Shaping a nanobody against an Acetobacter RelE/ParE family toxin

A tyrosine on a surface loop was the landmark of this site, with further loops and a stretch of strand around it. The target was a type II toxin-antitoxin system RelE/ParE family toxin from Acetobacter, possibly just one domain of it, and the binder was a nanobody. All structures and binding outcomes here came from computation, and nothing was measured.

Target: MSNQPILEPPYTFKIKKDVLKTLRKLDTPIRERFLSKLMERCYSPYVPSAALRGKLAGYYKIKVGGLRLIYTVVDQKMLLLVVLIDKRENDDVYS

Starting nanobody: DVQLVESGGGLVQPGGSLRLSCAASESISSRTGMAWYRQGPGEQRELVAVISRGGKREYADSVKGRFTISRDNAKNMVYLLMSNLRPEDTAVYYCNRPAPGPWGQGTQVTVSS

In silico complex, binder last:
């Protein structure tokens, strides 16, 4: 093996089934933007400006349009687990 | 799981500095990230700083440029150097994993003249 592999992100992601169904129904540009941002997070998933507070400590948000995608990190598996997609206007006030 | 003991808090004047320490019971070294959280009066606990397992540091906007997270893996210690402290930094400070497990007692930081 003479070639070095292209640098891959340290983390991978997994999307819960119900979230995946919702993503498939989104307009293509919105879905692509969510996936692009999620892939960026796989390089550095702990983003304090995106961190949820209180009982939701350990969860992080990705925002596109009027929606947000919520993930947590299973650090031992180097895995982002996407658990929710909802309307972002209700998130930080009531967490 | 790992037990975490925070220390180094106290009363300090605005503009002052403190260094917080976090002692882990064992085995938190290079295999996990570590983080500092804080909870101010009437506030929800919030993430303040993260140091990844690879050593990359990230900070909340409210503390960026003033706080520095570091770790000593050989001693199972995590630190938060806080400078140019402001009254709004008054809080109980906690260390944990970035995806937190059980919380310790924390250490009180009070910034007041």
């Amino acid at each position: 093996m003479s070639n070095q592999p292209i640098l891959e992100p340290p983390y991978t992601f997994k999307i819960k089934k119900d979230v995946l169904k919702t993503l498939r129904k989104l307009d293509t540009p919105i879905r692509e933007r969510f996936l692009s941002k999620l892939m960026e997070r796989c390089y550095s998933p702990y983003v304090p400006s995106a961190a949820l507070r209180g009982k939701l400590a350990g969860y992080y948000k990705i925002k596109v349009g009027g929606l947000r995608l919520i993930y947590t990190v299973v650090d031992q598996k180097m895995l982002l687990l996407v658990v929710l997609i909802d309307k972002r206007e209700n998130d930080d006030v009531y967490s | 799981d790992v037990q975490l003991v925070e220390s180094g808090g106290g009363l300090v004047q605005p503009g002052g500095s403190l260094r917080l320490s976090c002692a882990a019971s064992e085995s938190i070294s290079s295999r996990t990230g570590m983080a500092w959280y804080r909870q101010g009066p009437g506030e929800q606990r919030e993430l303040v700083a993260v140091i990844s397992r690879g050593g990359k540091r990230e900070y909340a906007d409210s503390v960026k440029g003033r706080f520095t997270i570091s770790r000593d893996n050989a001693k199972n210690m995590v630190y938060l150097l806080m400078s140019n402290l402001r009254p709004e930094d008054t809080a109980v400070y906690y260390c944990n994993r970035p995806a937190p497990g059980p919380w310790g007692q924390g250490t009180q930081v009070t910034v007041s003249s």

Numbering runs sequentially along each chain, without an antibody scheme. At the start, the binder's Val50 and Pro98 rested against that tyrosine, Tyr46, while its framework lay across the target's Pro48, Ala51, Arg53, Gly54, Ala57 and Tyr60. Each design was made from, and compared with, the best so far, called the parent.

The first design put arginine in place of Lys56, a CDR2 residue that lay against the target's Ser44 and hydrogen-bonded to it. Binding was expected to stay level with the parent's, and the substitution was not kept. Arginine made the same contacts, so one long, positively charged donor apparently served as well as another.

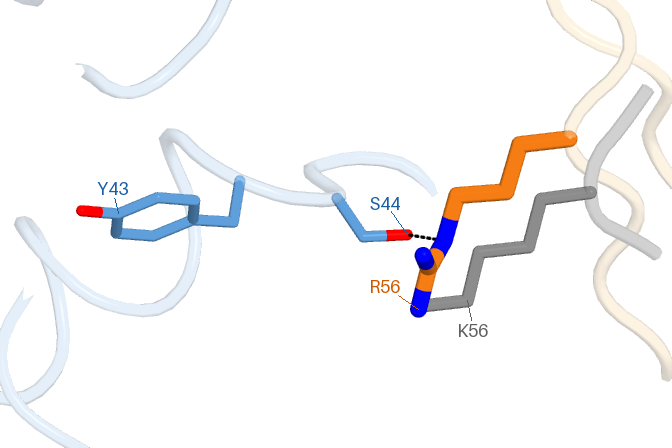
Arginine in place of Lys56 near the target's Tyr43 and Ser44, with the old side chain gray, the new one orange and target residues blue. In every panel, a dashed line is a polar contact in that particular model; some don't hold up in repeat predictions, and the text doesn't count them.

Next came lysine in place of Gly33, which sat in CDR1 and only grazed the target's Asp75. There was reason to expect much weaker binding, and the parent stayed. The complex could not be modelled reliably. A lysine might have paired with the aspartate, but there was probably no room for so long a side chain.

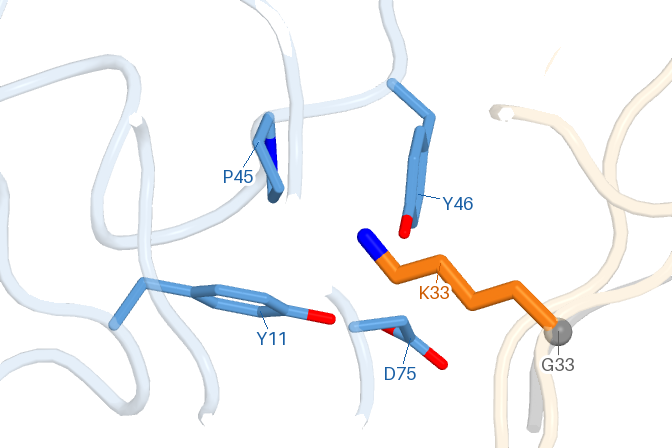
Lysine in place of Gly33, laid onto the parent's pose, with the target's Tyr11, Pro45, Tyr46 and Asp75.

Methionine was tried in place of Val50, the CDR2 residue against the target's Tyr46. In the prediction, this left the binder far less sticky, and it was dropped. No dependable pose emerged. Both residues are hydrophobic, so the trouble may have been fitting a longer chain where compact valine met the ring.

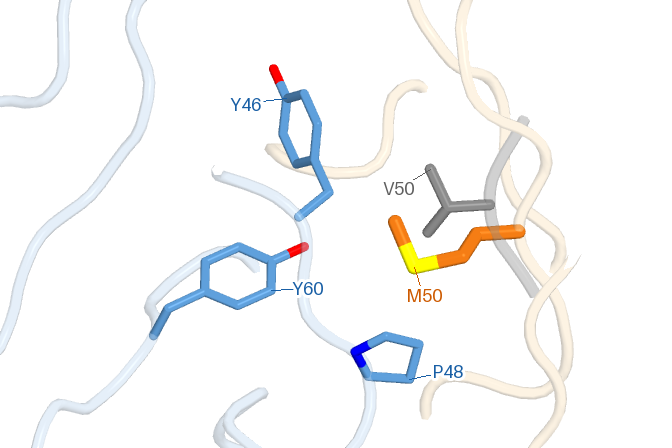
Methionine in place of Val50, with the target's Tyr46, Pro48 and Tyr60.

In CDR3, lysine went in place of Pro98, which also leaned on the target's Tyr46. The binder was predicted to hold on much more loosely than the parent, which was retained. With no trustworthy arrangement to inspect, I can only suspect that a long, charged side chain was hard to bury beside the tyrosine.

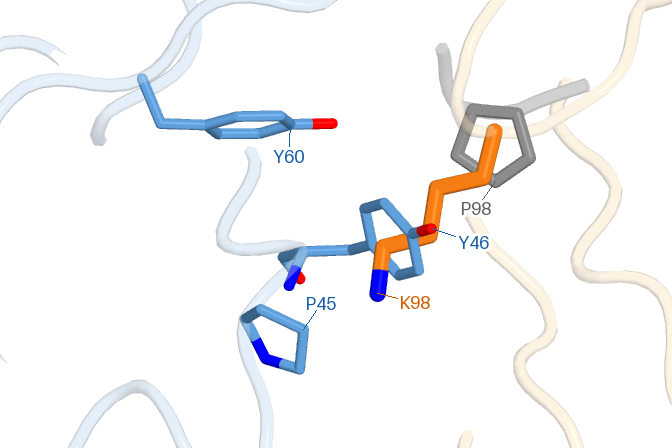
Lysine in place of Pro98, laid onto the parent's pose, with the target's Pro45, Tyr46 and Tyr60.

A paired design put arginine in place of Gly33, at the edge of the target's Asp75, and isoleucine in place of Val50, against its Tyr46. Carrying both, the binder was severely impaired in predicted binding, and neither was kept. Its position on the target was uncertain. Each substitution added bulk where a longer residue had already fared badly, but their effects could not be separated.

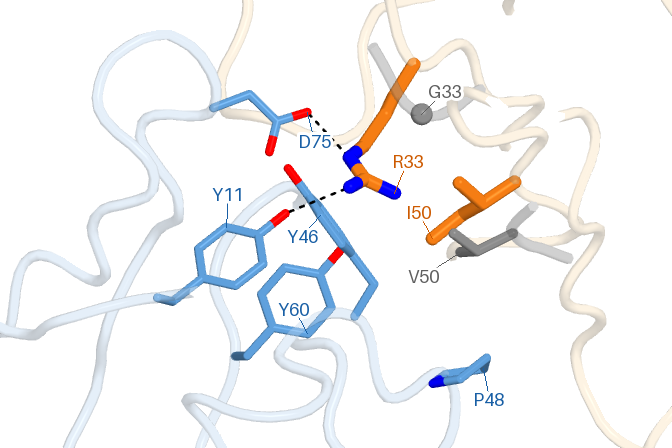
Arginine in place of Gly33 and isoleucine in place of Val50, with the target's Tyr11, Tyr46, Pro48, Tyr60 and Asp75.

Phenylalanine then went in place of Gly33, the glycine that brushed the target's Asp75. Binding was expected to fall sharply relative to the parent, so this too was set aside. The model offered no credible complex. An uncharged ring had done as poorly as lysine, which pointed to size more than charge.

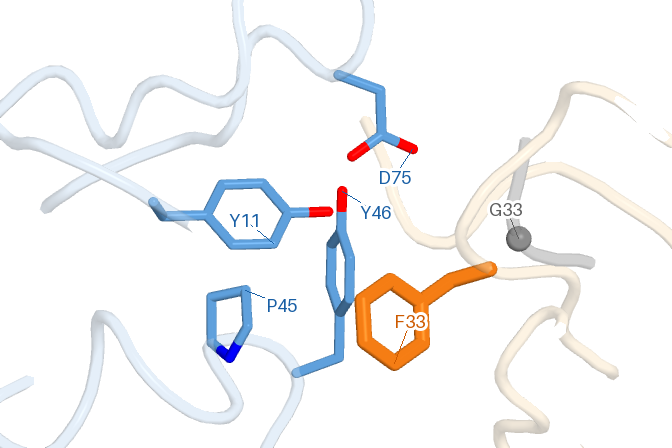
Phenylalanine in place of Gly33, with the target's Tyr11, Pro45, Tyr46 and Asp75.

Tryptophan was put in place of Glu58, a CDR2 residue lying against the target's Pro48. The calculation suggested much weaker binding, and glutamate stayed. No pose could be trusted. Aromatic rings often stack well on proline, but this one may have been too broad for the gap.

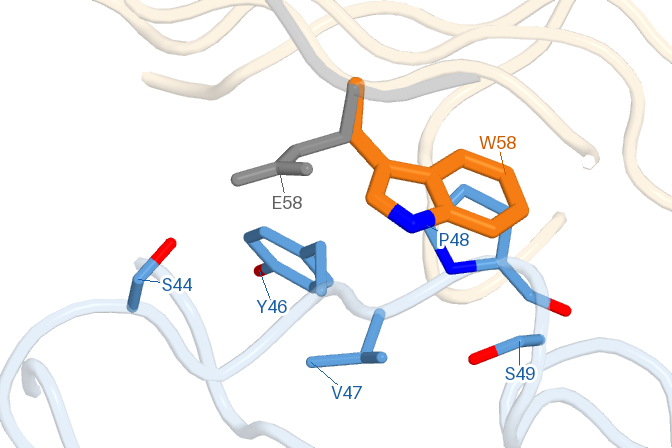
Tryptophan in place of Glu58, laid onto the parent's pose, with the target's Ser44, Tyr46, Val47, Pro48 and Ser49.

Another design had tyrosine in place of Lys56, the hydrogen-bonding partner of the target's Ser44. This rendered the modelled binder far less sticky, and it was discarded. Its placement was unresolved. Tyrosine can donate a hydrogen bond, but presumably its stiff, neutral ring could not stand in for the flexible, charged reach of lysine or arginine.

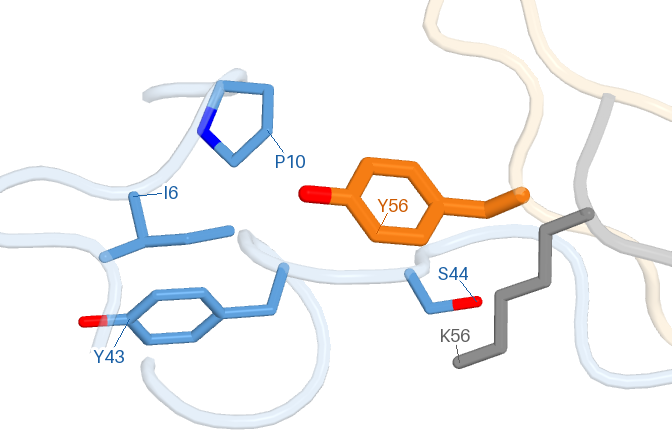
Tyrosine in place of Lys56, with the target's Ile6, Pro10, Tyr43 and Ser44.

Lysine was tried in place of the binder's Arg53, which lay in CDR2 against the target's Met78. The binder was predicted to hold on more tightly, and this design became the parent. The backbone of Lys53 now hydrogen-bonded to the target's Asp75, while Lys56 lost its packing against Ser44 but kept its hydrogen bond. Since the new bond came from the main chain, the gain may have reflected a small resettling of the loop more than any preference for lysine.

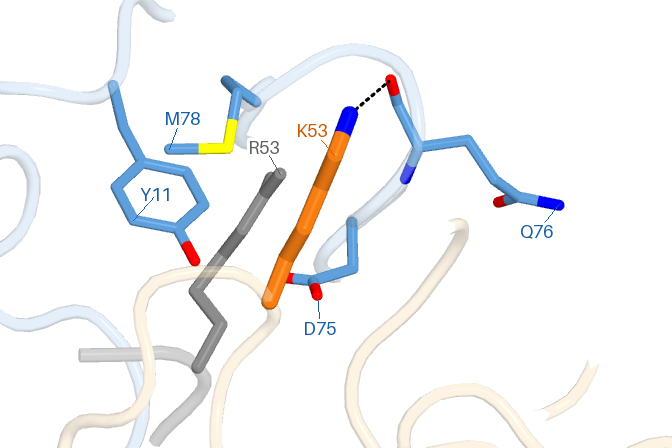
Lysine in place of the binder's Arg53, with the target's Tyr11, Asp75, Gln76 and Met78.

On this parent, isoleucine went in place of Lys56, still bonded to the target's Ser44. Predicted binding was greatly impaired, and lysine was retained. The complex had no well-defined arrangement. Isoleucine's side chain cannot hydrogen-bond, and the result fitted the idea that this position needed a long, basic donor.

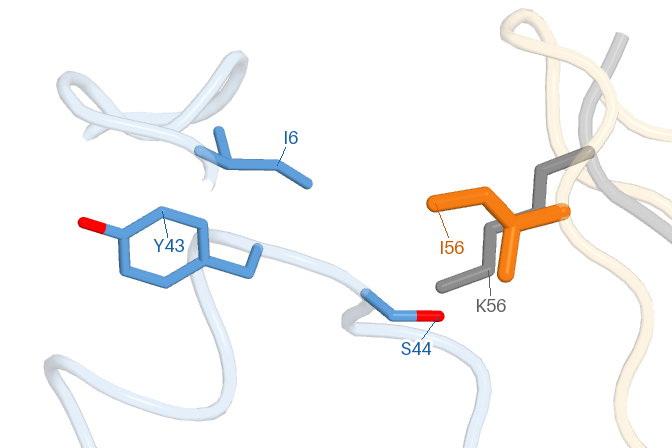
Isoleucine in place of Lys56, with the target's Ile6, Tyr43 and Ser44.

Glycine was put in place of Pro100, a CDR3 residue resting on the target's Gly58. Binding was expected to decrease relative to the parent, so proline stayed. The glycine only skimmed the target's Ala57 and Gly58. Removing the ring probably cost both a close-fitting surface and some stiffness in the loop.

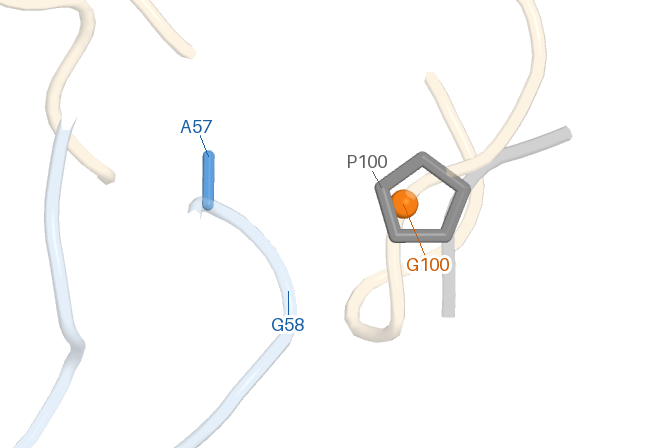
Glycine in place of Pro100, with the target's Ala57 and Gly58.

The next design combined alanine in place of Gly33, whose backbone by now hydrogen-bonded to the target's Asp75, with valine in place of Ser52, a CDR2 residue touching its Tyr46. There was reason to expect much stronger binding, and the pair passed into a new parent. Ala33 kept the backbone bond and added contact with Tyr46, while Val52 lay against the same tyrosine. Small hydrophobic groups plausibly filled space around the ring that large residues at position 33 had overfilled, though neither substitution could be credited alone.

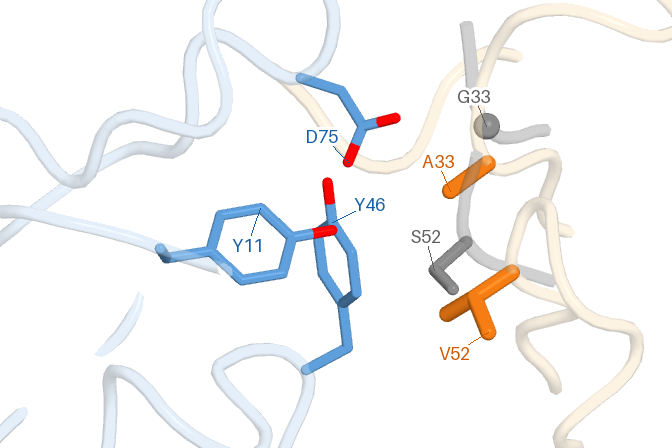
Alanine in place of Gly33 and valine in place of Ser52, with the target's Tyr11, Tyr46 and Asp75.

Proline then went in place of Ala99, which in CDR3 made only glancing contact with the target's Ala57, Gly58, Thr72 and Val73. The prediction made the binder stickier, and this design became the parent. Pro99 settled against the target's Val74. Elsewhere, the binder's Glu58 gained contact with Tyr46 and lost a hydrogen bond to Ser44, and Pro100 lost contact with the target's Tyr59. The proline likely helped by presenting a nonpolar ring to the valine and stiffening CDR3.

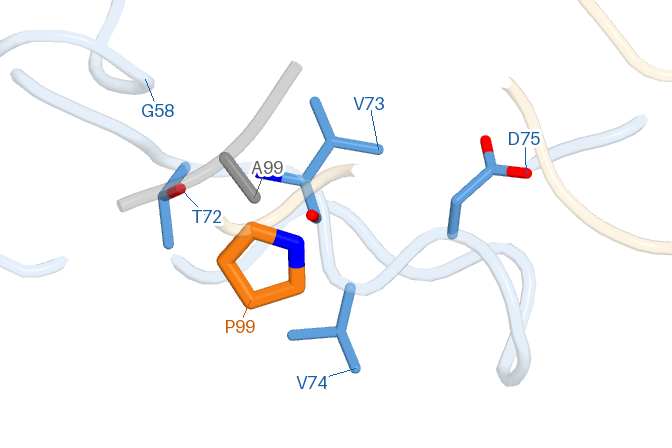
Proline in place of Ala99, with the target's Gly58, Thr72, Val73, Val74 and Asp75.

Glutamate was tried in place of Arg31, a CDR1 residue on the fringe of the target's Asp75 and Gln76. The binder was predicted to hold on about as tightly as the parent, which stood. Glu31 made no lasting contact with the target. That a charge reversal mattered so little suggested a side chain facing mostly solvent.

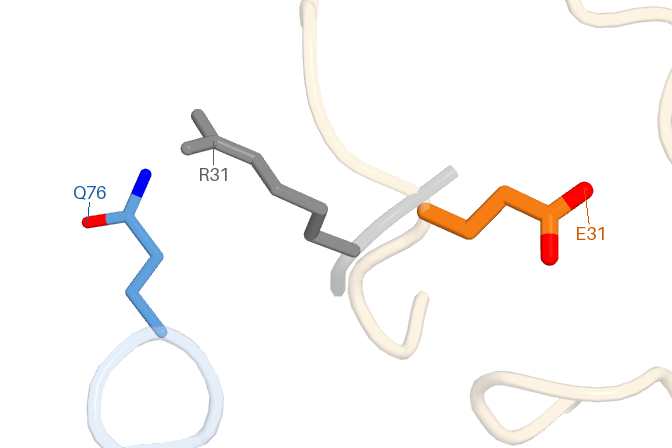
Glutamate in place of Arg31, with the target's Gln76.

Arginine was then restored in place of the binder's Lys53, which by this stage only brushed the target's Met78. Predicted binding was essentially unchanged, and lysine was kept. Arginine lay against Met78, formed a salt bridge with Asp75 and hydrogen-bonded to that residue's backbone, and the binder's Thr32 also gained a bond to Asp75. These contacts did not explain the level result. Lysine's earlier advantage seemed to depend on the surrounding sequence.

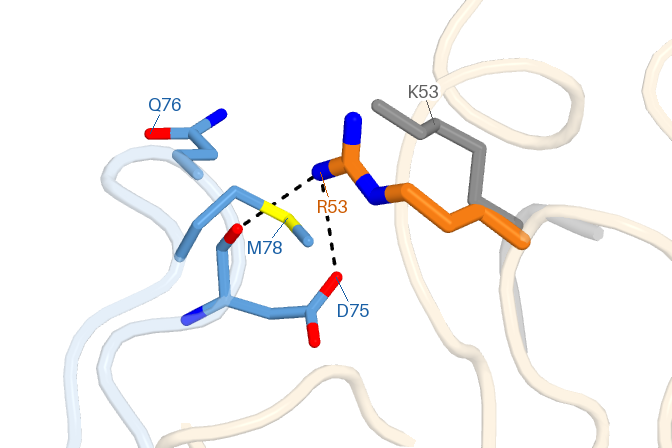
Arginine in place of Lys53, with the target's Asp75, Gln76 and Met78.

Asparagine went in place of Pro98, which touched the target's Tyr46 and Asp75 and shared a main-chain hydrogen bond with the latter. Binding was expected to increase relative to the parent, and the substitution was adopted. Asn98 kept the Tyr46 contact and the main-chain bond, and added hydrogen bonds to the target's Thr72 and the backbone of its Gly58 and Val73. The binder's Thr32 gained a bond to Asp75, while its Arg45 lost contact with Ala57 and its Glu58 with Tyr46. A short, neutral amide could apparently satisfy polar groups in a space that had not suited lysine.

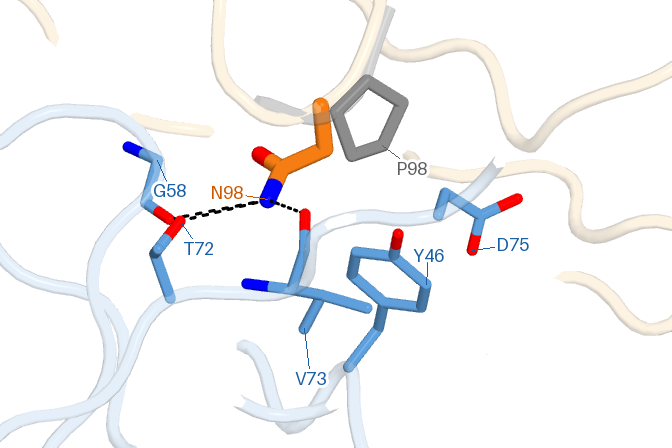
Asparagine in place of Pro98, with the target's Tyr46, Gly58, Thr72, Val73 and Asp75.

Histidine was put in place of Pro100, still seated on the target's Gly58. The calculation pointed to much weaker binding, and proline remained. No reliable complex was obtained. With glycine also unfavorable, this spot probably called for proline's compact shape and constrained backbone.

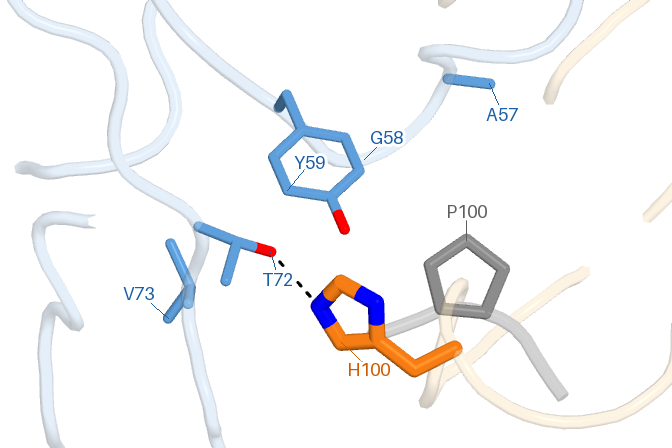
Histidine in place of Pro100, with the target's Ala57, Gly58, Tyr59, Thr72 and Val73.

The best design overall was therefore the one that introduced Asn98, and it also carried Ala33, Val52, Lys53 and Pro99. It was predicted to bind far better than the starting nanobody, with a confidently modelled interface.

Final nanobody: DVQLVESGGGLVQPGGSLRLSCAASESISSRTAMAWYRQGPGEQRELVAVIVKGGKREYADSVKGRFTISRDNAKNMVYLLMSNLRPEDTAVYYCNRNPPGPWGQGTQVTVSS

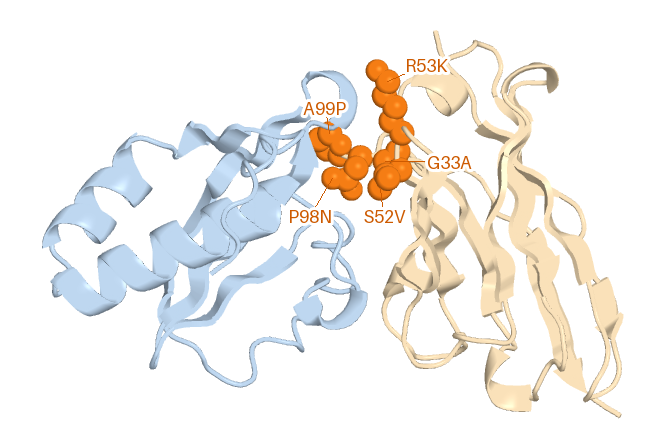
The whole final complex, with the target pale blue, the binder pale orange and the side chains that differ from the start as orange spheres.

Taken together, the predictions favored surrounding the target's Tyr46 with compact side chains, supplied by the binder's Ala33, Val50, Val52 and Asn98. They favored a short, neutral amide at binder position 98 to bond with the target's Gly58, Thr72 and Val73, and prolines at 99 and 100 against its Val74 and Gly58. The target's Asp75 took hydrogen bonds from Thr32 and the backbone at 33 and 98, and its Ser44 was best served by lysine or arginine at 56. The binder's framework residues Tyr37, Gln44 through Leu47 and Trp103 covered the rest of the site, but were never varied. Binder position 31 tolerated either charge, and 53 ultimately accepted either lysine or arginine. What the predictions argued against was long or bulky side chains at 33, 50 and 98, tryptophan at 58, tyrosine or isoleucine at 56, and trading Pro100 for glycine or histidine.